# A nanobody against a Roadblock/LAMTOR2 domain

An aromatic ring, belonging to a phenylalanine on a β-strand, was the most distinctive feature of the site. The target was a Roadblock/LAMTOR2 domain-containing protein from Caballeronia, possibly just one domain of it, and the binder was a nanobody.

Target sequence: MTINSEVASEPQESPPESLRTLAAHLERALDAGRNVVLMRRDAESFSVCLGNPENEDDKLKSLGTLTASTVNEILESTRAGANRLSVGDEEYRFFRSFTQIDNVGAVVFAPA

Starting nanobody: EVQLVESGGGLVQAGGSLRLSCVASGIISSNGFLAWYRQPPGNERDWVATIQSGETQYADSVKGRFTVSRDNAKNTLYLQMNSLEPEDTATYYCWDFQRGIWGQGTLVTVSS

Nothing was measured, and every structure and outcome here was computed. Numbering runs sequentially along each chain, without an antibody scheme. Each trial made swaps in the baseline, meaning the best nanobody so far.

## The three CDR loops

Trial 1 made Gln52→Leu and Glu55→Arg in CDR2, which together were predicted to hinder binding. An amide became hydrophobic and a charge was reversed, but neither the start nor the variant could be placed reliably on the target, so contacts offered no explanation.

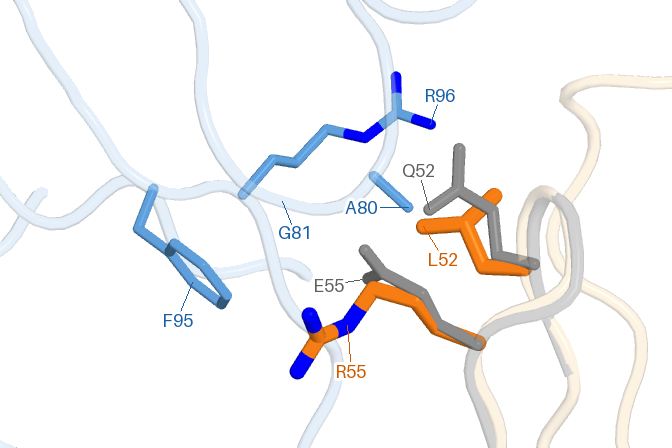
Gln52→Leu and Glu55→Arg near target Ala80 and Arg96, with the old binder overlaid on the new pose (old side chains gray, new ones orange, target residues blue). Here and below, any dashes link polar atoms that lie close in one sampled model; the text follows the consensus of the predictions, so the two can differ.

In trial 2, the variant with Thr50→Ser in CDR2 and Phe97→Ile in CDR3 was expected to bind more weakly than the baseline. Both swaps reduced nonpolar surface, a possible cost, although the pose remained uncertain.

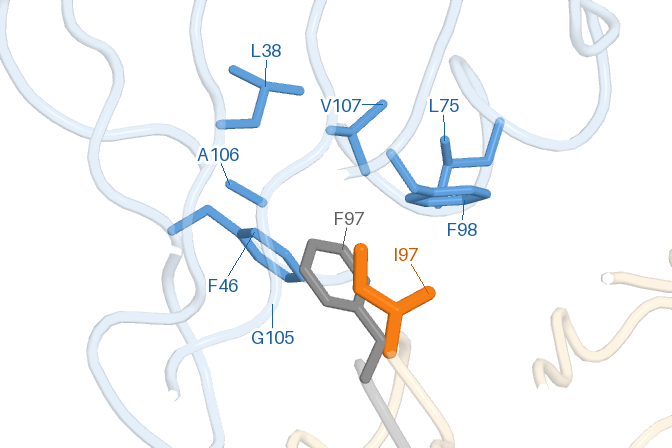
Phe97→Ile among target Phe46, Leu75, Phe98 and Val107.

For trial 3, Asn31→Gly in CDR1 with Arg99→Leu in CDR3, the computed result was essentially unaltered binding. An amide and a positive charge were lost, with no dependable pose to interpret.

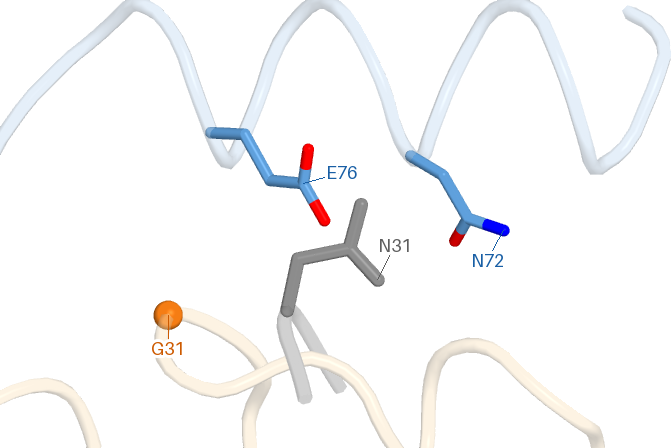
Asn31→Gly near target Asn72 and Glu76.

Trial 4 paired Phe33→Arg in CDR1 with Thr50→Ile, and according to the prediction it bound worse than the baseline. A ring gave way to a charge and a hydroxyl to hydrocarbon, but their partners were unresolved.

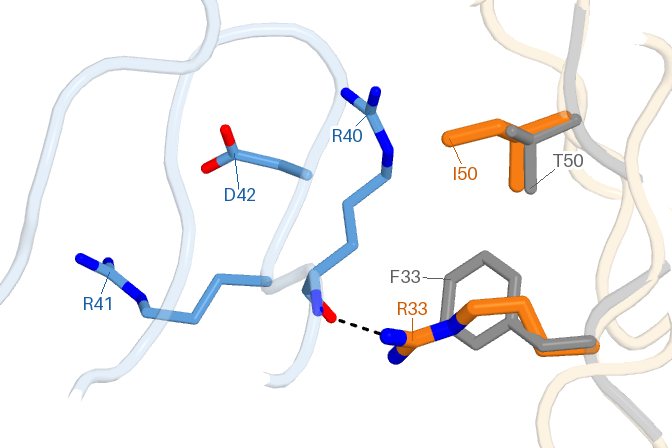
Phe33→Arg and Thr50→Ile with target Arg40, Arg41 and Asp42, the old binder overlaid on the new pose.

In trial 5, Gln98→Glu and Gly100→Gln hindered modelled binding. CDR3 gained a negative charge and lost a flexible glycine. Without a settled pose, neither could be singled out.

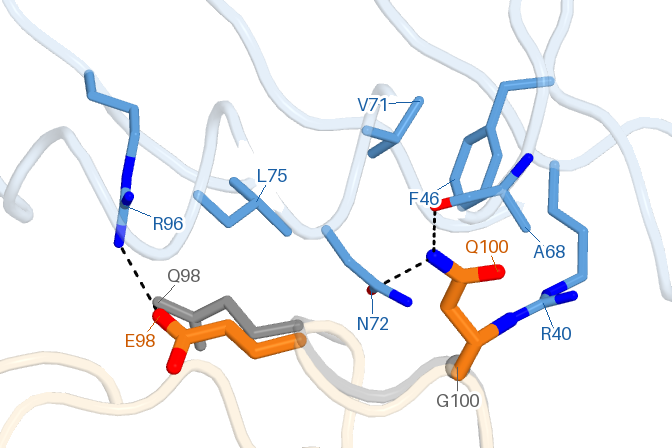
Gln98→Glu and Gly100→Gln near target Arg40 and Asn72, the old binder overlaid on the new pose.

Trial 6 combined Glu55→Tyr with Gln98→Glu and was expected to bind more weakly. In effect a negative charge moved from CDR2 to CDR3, and the placement stayed unclear.

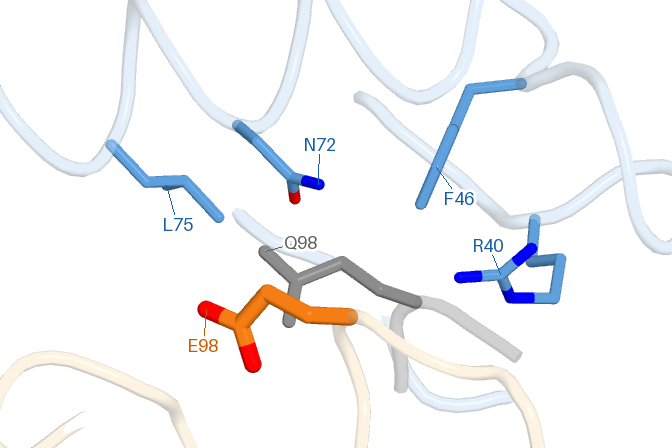
Gln98→Glu near target Arg40, Asn72 and Leu75.

For trial 7, Gln52→Trp, Gln98→Trp and Arg99→Glu, the computation gave weaker binding. Two bulky rings and a charge reversal produced no trustworthy contacts, and the starting nanobody remained the baseline.

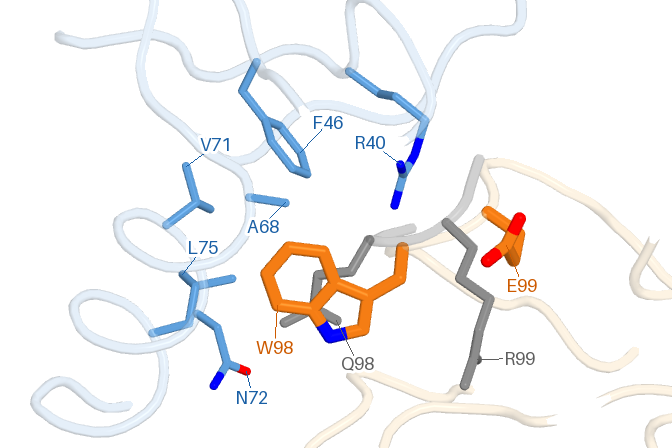
Gln98→Trp and Arg99→Glu near target Arg40, Phe46 and Asn72.

## CDR2 and the target's strands

Trial 8 made Glu55→Gln and Gln57→Leu in CDR2, and the variant was predicted to bind better than the baseline. A credible pose emerged, in which binder Gln55 grazed target Ala80 and binder Leu57 brushed target Phe98 and Thr99. Shedding a charge and adding a hydrophobic side chain may both have suited this largely nonpolar patch. The pair was carried forward.

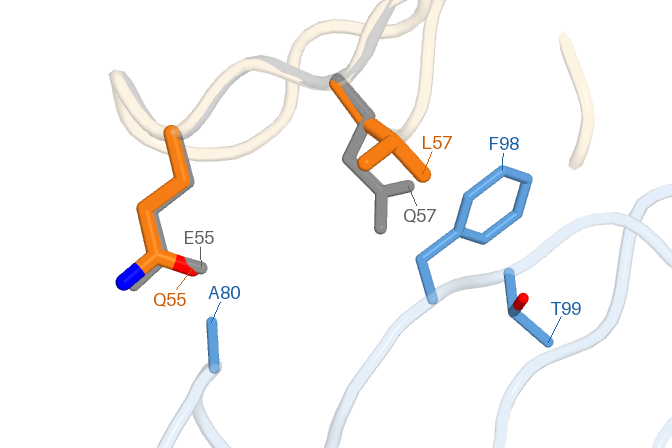
Glu55→Gln and Gln57→Leu beside target Ala80, Phe98 and Thr99, the old binder overlaid on the new pose.

In trial 9, Phe33→Ile, Gln52→Asp and Gly100→Tyr together helped predicted binding. Binder Phe33 had rested against target Leu75, Arg96, Phe98 and Val107, whereas the smaller isoleucine reached only Phe98. At binder position 52, a hydrogen bond to target Arg96 became a salt bridge, with added packing against Ala80. Binder Gly100 had scarcely reached target Arg40, but tyrosine lay against Arg40, Asp42 and Ala43.

Charge pairing and the broad tyrosine ring were plausible sources of the gain, although no swap was tested alone. All three entered the baseline.

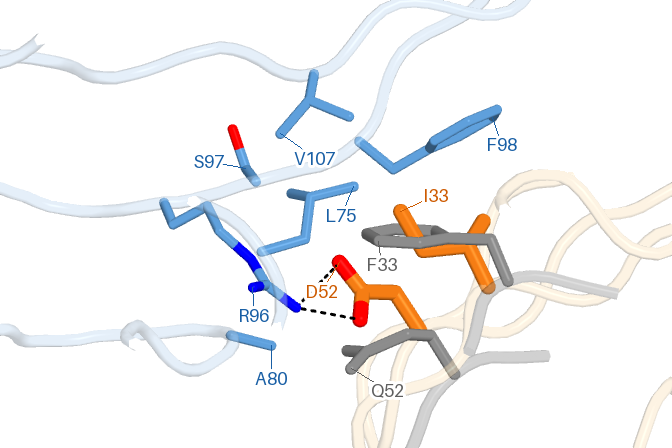
Phe33→Ile and Gln52→Asp near target Leu75, Ala80, Arg96 and Phe98.

Trial 10, with Ser30→Asp in CDR1 and Asp52→Glu, was expected to bind more tightly. The longer acid kept both the salt bridge to target Arg96 and the contact with Ala80. Binder position 30 had no lasting partner before or after, and binder Gln55 lost the packing it had by then made against target Ala80. These contacts did not explain the gain, but both swaps were kept.

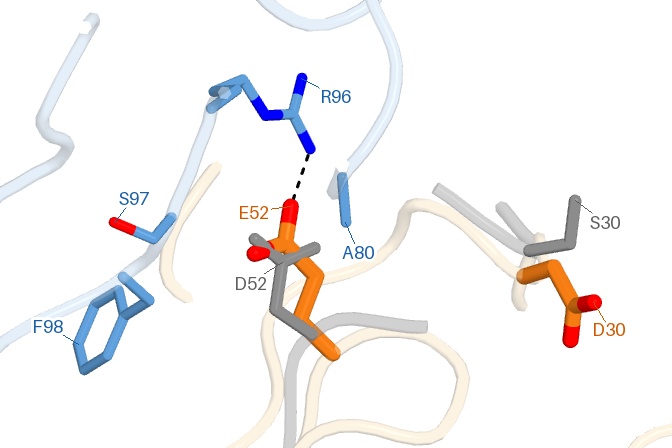
Asp52→Glu and Ser30→Asp, shown with target Ala80 and Arg96.

For trial 11, Glu52→Trp with Leu57→Thr, the computed binding was far weaker. Tryptophan lay against target Ala80, Ser97 and Phe98, but had no charge to pair with Arg96. Threonine, shorter and more polar than leucine, lost hold of target Phe98 and Thr99. Either loss could have driven the large drop, and the baseline stood.

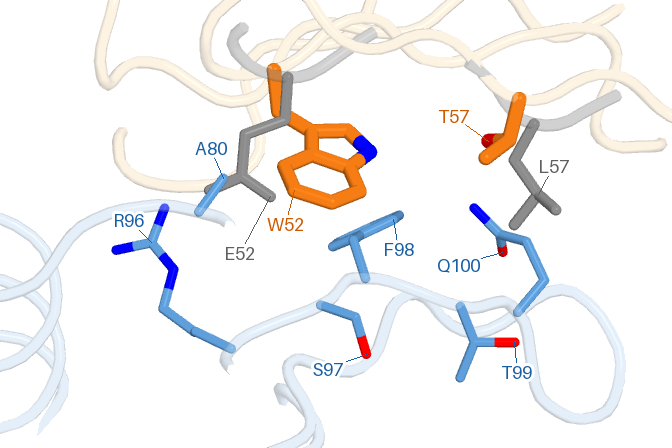
Glu52→Trp and Leu57→Thr beside target Ala80, Arg96, Phe98 and Thr99.

## CDR3 and its neighboring loops

Trial 12 made Ile28→Leu in CDR1, Glu52→Asp and Gln98→Asn, and by the prediction it bound worse than the baseline. Binder Gln98 had made a backbone hydrogen bond to target Asn72 and packed against Asn72 and Leu75. The shorter asparagine gave up that packing but made backbone hydrogen bonds to both target Arg40 and Asn72. Binder Asp52 held the bridge to target Arg96 while losing Ala80, and binder position 28 had no stable contact in either form. The set was discarded.

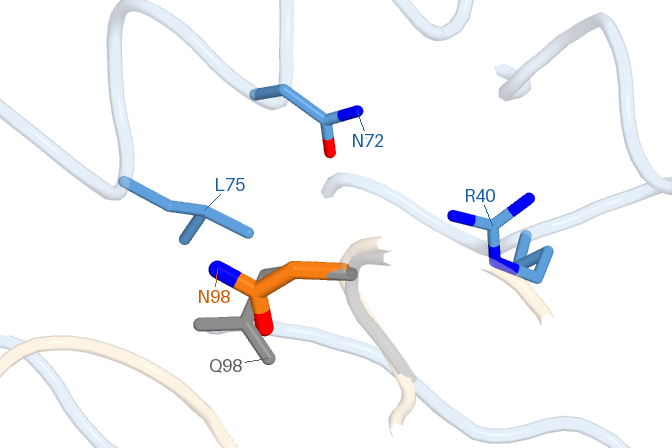
Gln98→Asn beside target Arg40, Asn72 and Leu75.

In trial 13, Gly32→Ile in CDR1, again with Glu52→Asp and Gln98→Asn, helped modelled binding. The two repeated swaps changed their contacts just as before, and binder position 32 had no persistent partner as glycine or isoleucine. Elsewhere, binder Trp47 gained a hydrogen bond to target Gln100, and binder Gln55 settled back against target Ala80.

Trials 12 and 13 differed only in their CDR1 swaps, so the contrast was probably indirect. Isoleucine at 32 may have restrained the loop, leucine at 28 may have disturbed it, or both. All three swaps of trial 13 were carried forward.

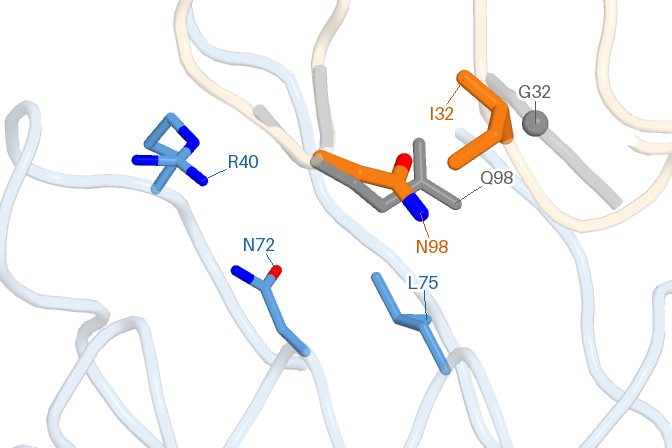
Gln98→Asn and Gly32→Ile, shown with target Arg40, Asn72 and Leu75.

## CDR1 and the end of the target's helix

Trial 14, Asn31→Ser with Ser53→Gly in CDR2, was expected to bind about as tightly as the baseline. Binder Asn31 had only skimmed target Leu75, Glu76, Thr78 and Arg96, and serine skimmed the first two. Binder position 53 brushed target Ala80 either way. Such faint contacts probably contributed little, and the swaps were not kept.

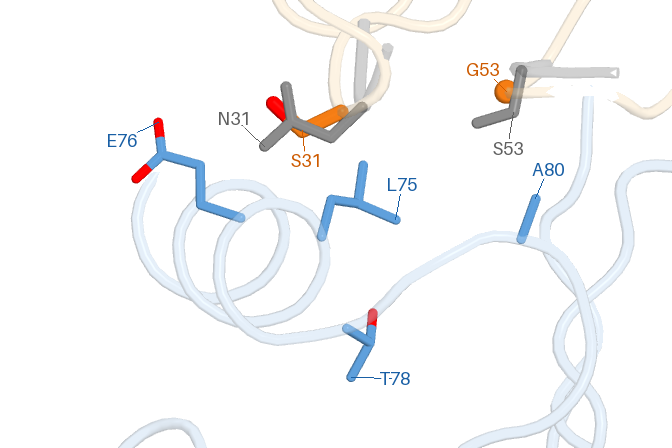
Asn31→Ser and Ser53→Gly near target Leu75, Glu76 and Ala80.

For trial 15, Ser29→Asp in CDR1 with Asn31→Ser and Ser53→Gly, computed binding was essentially unchanged. The new acid, like the serine before it, found no regular partner. Binder Ser31 again grazed target Leu75 and Glu76, binder Gly53 lost touch with target Ala80, and binder Ile33 gained packing against target Leu75. These shifts apparently amounted to little, so the baseline stayed.

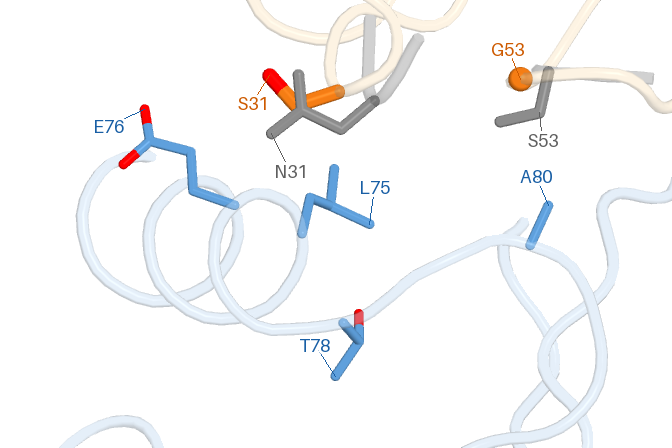
Asn31→Ser and Ser53→Gly, shown with target Leu75, Glu76, Thr78 and Ala80.

Trial 16 made Asn31→Lys and Leu57→Ile, and was predicted to bind much like the baseline. The long lysine hydrogen-bonded to the backbone of target Glu76 and Thr78 and lay against Glu76. Isoleucine preserved leucine's packing against target Phe98 and Thr99. However, binder Trp47 lost its hydrogen bond to target Gln100, perhaps offsetting the new bonds. Neither swap was kept.

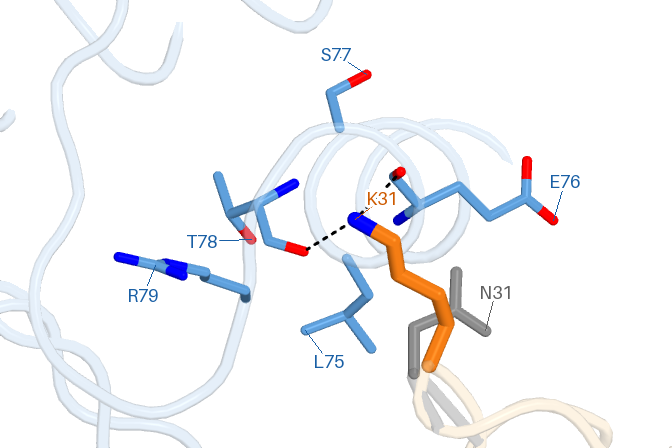
Asn31→Lys beside target Glu76, Ser77 and Thr78.

## The whole interface

The best design was that of trial 13, which had a confidently modelled interface and was predicted to bind far better than the start. It carried Ser30→Asp, Gly32→Ile, Phe33→Ile, Gln52→Asp, Glu55→Gln, Gln57→Leu, Gln98→Asn and Gly100→Tyr.

Final nanobody: EVQLVESGGGLVQAGGSLRLSCVASGIISDNIILAWYRQPPGNERDWVATIDSGQTLYADSVKGRFTVSRDNAKNTLYLQMNSLEPEDTATYYCWDFNRYIWGQGTLVTVSS

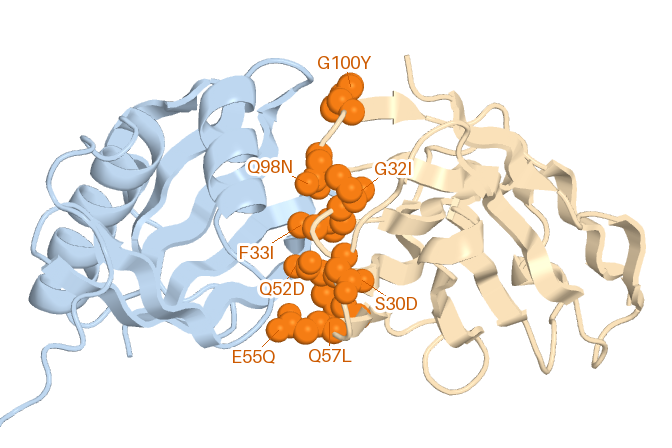
The final complex, with the target pale blue, the binder pale orange and side chains that differ from the start as orange spheres.

The predictions favored a largely nonpolar cover over target Phe98, supplied by binder Ile33, Thr50, Leu57 and Phe97. Binder Phe97 also reached target Arg40, Phe46, Leu75, Gly105 and Val107. Beside this core, the favored designs had an acid at binder position 52, either aspartate or glutamate, to pair with target Arg96. They also had a neutral glutamine at 55 near target Ala80 and a branched hydrophobic residue at 57, where isoleucine appeared to serve as well as leucine.

Around target Arg40, the favored arrangement combined aromatic packing from binder Trp95 and Tyr100 with backbone hydrogen bonds from binder Phe97 and Asn98. The nanobody's framework took part too, with Tyr37 and Trp47 bonding to target Gln100, and Arg45 and Trp47 making backbone hydrogen bonds to target Asn103. Binder positions 31 and 53 tolerated the swaps tried, whereas CDR1 residues without direct contacts could still matter.

The predictions disfavored the variants that replaced binder Thr50 or Phe97 or put glutamate or tryptophan at 98, although those swaps came in combinations and with uncertain poses. The clearest thing to avoid was giving up the acid at 52 and the hydrophobic side chain at 57 together.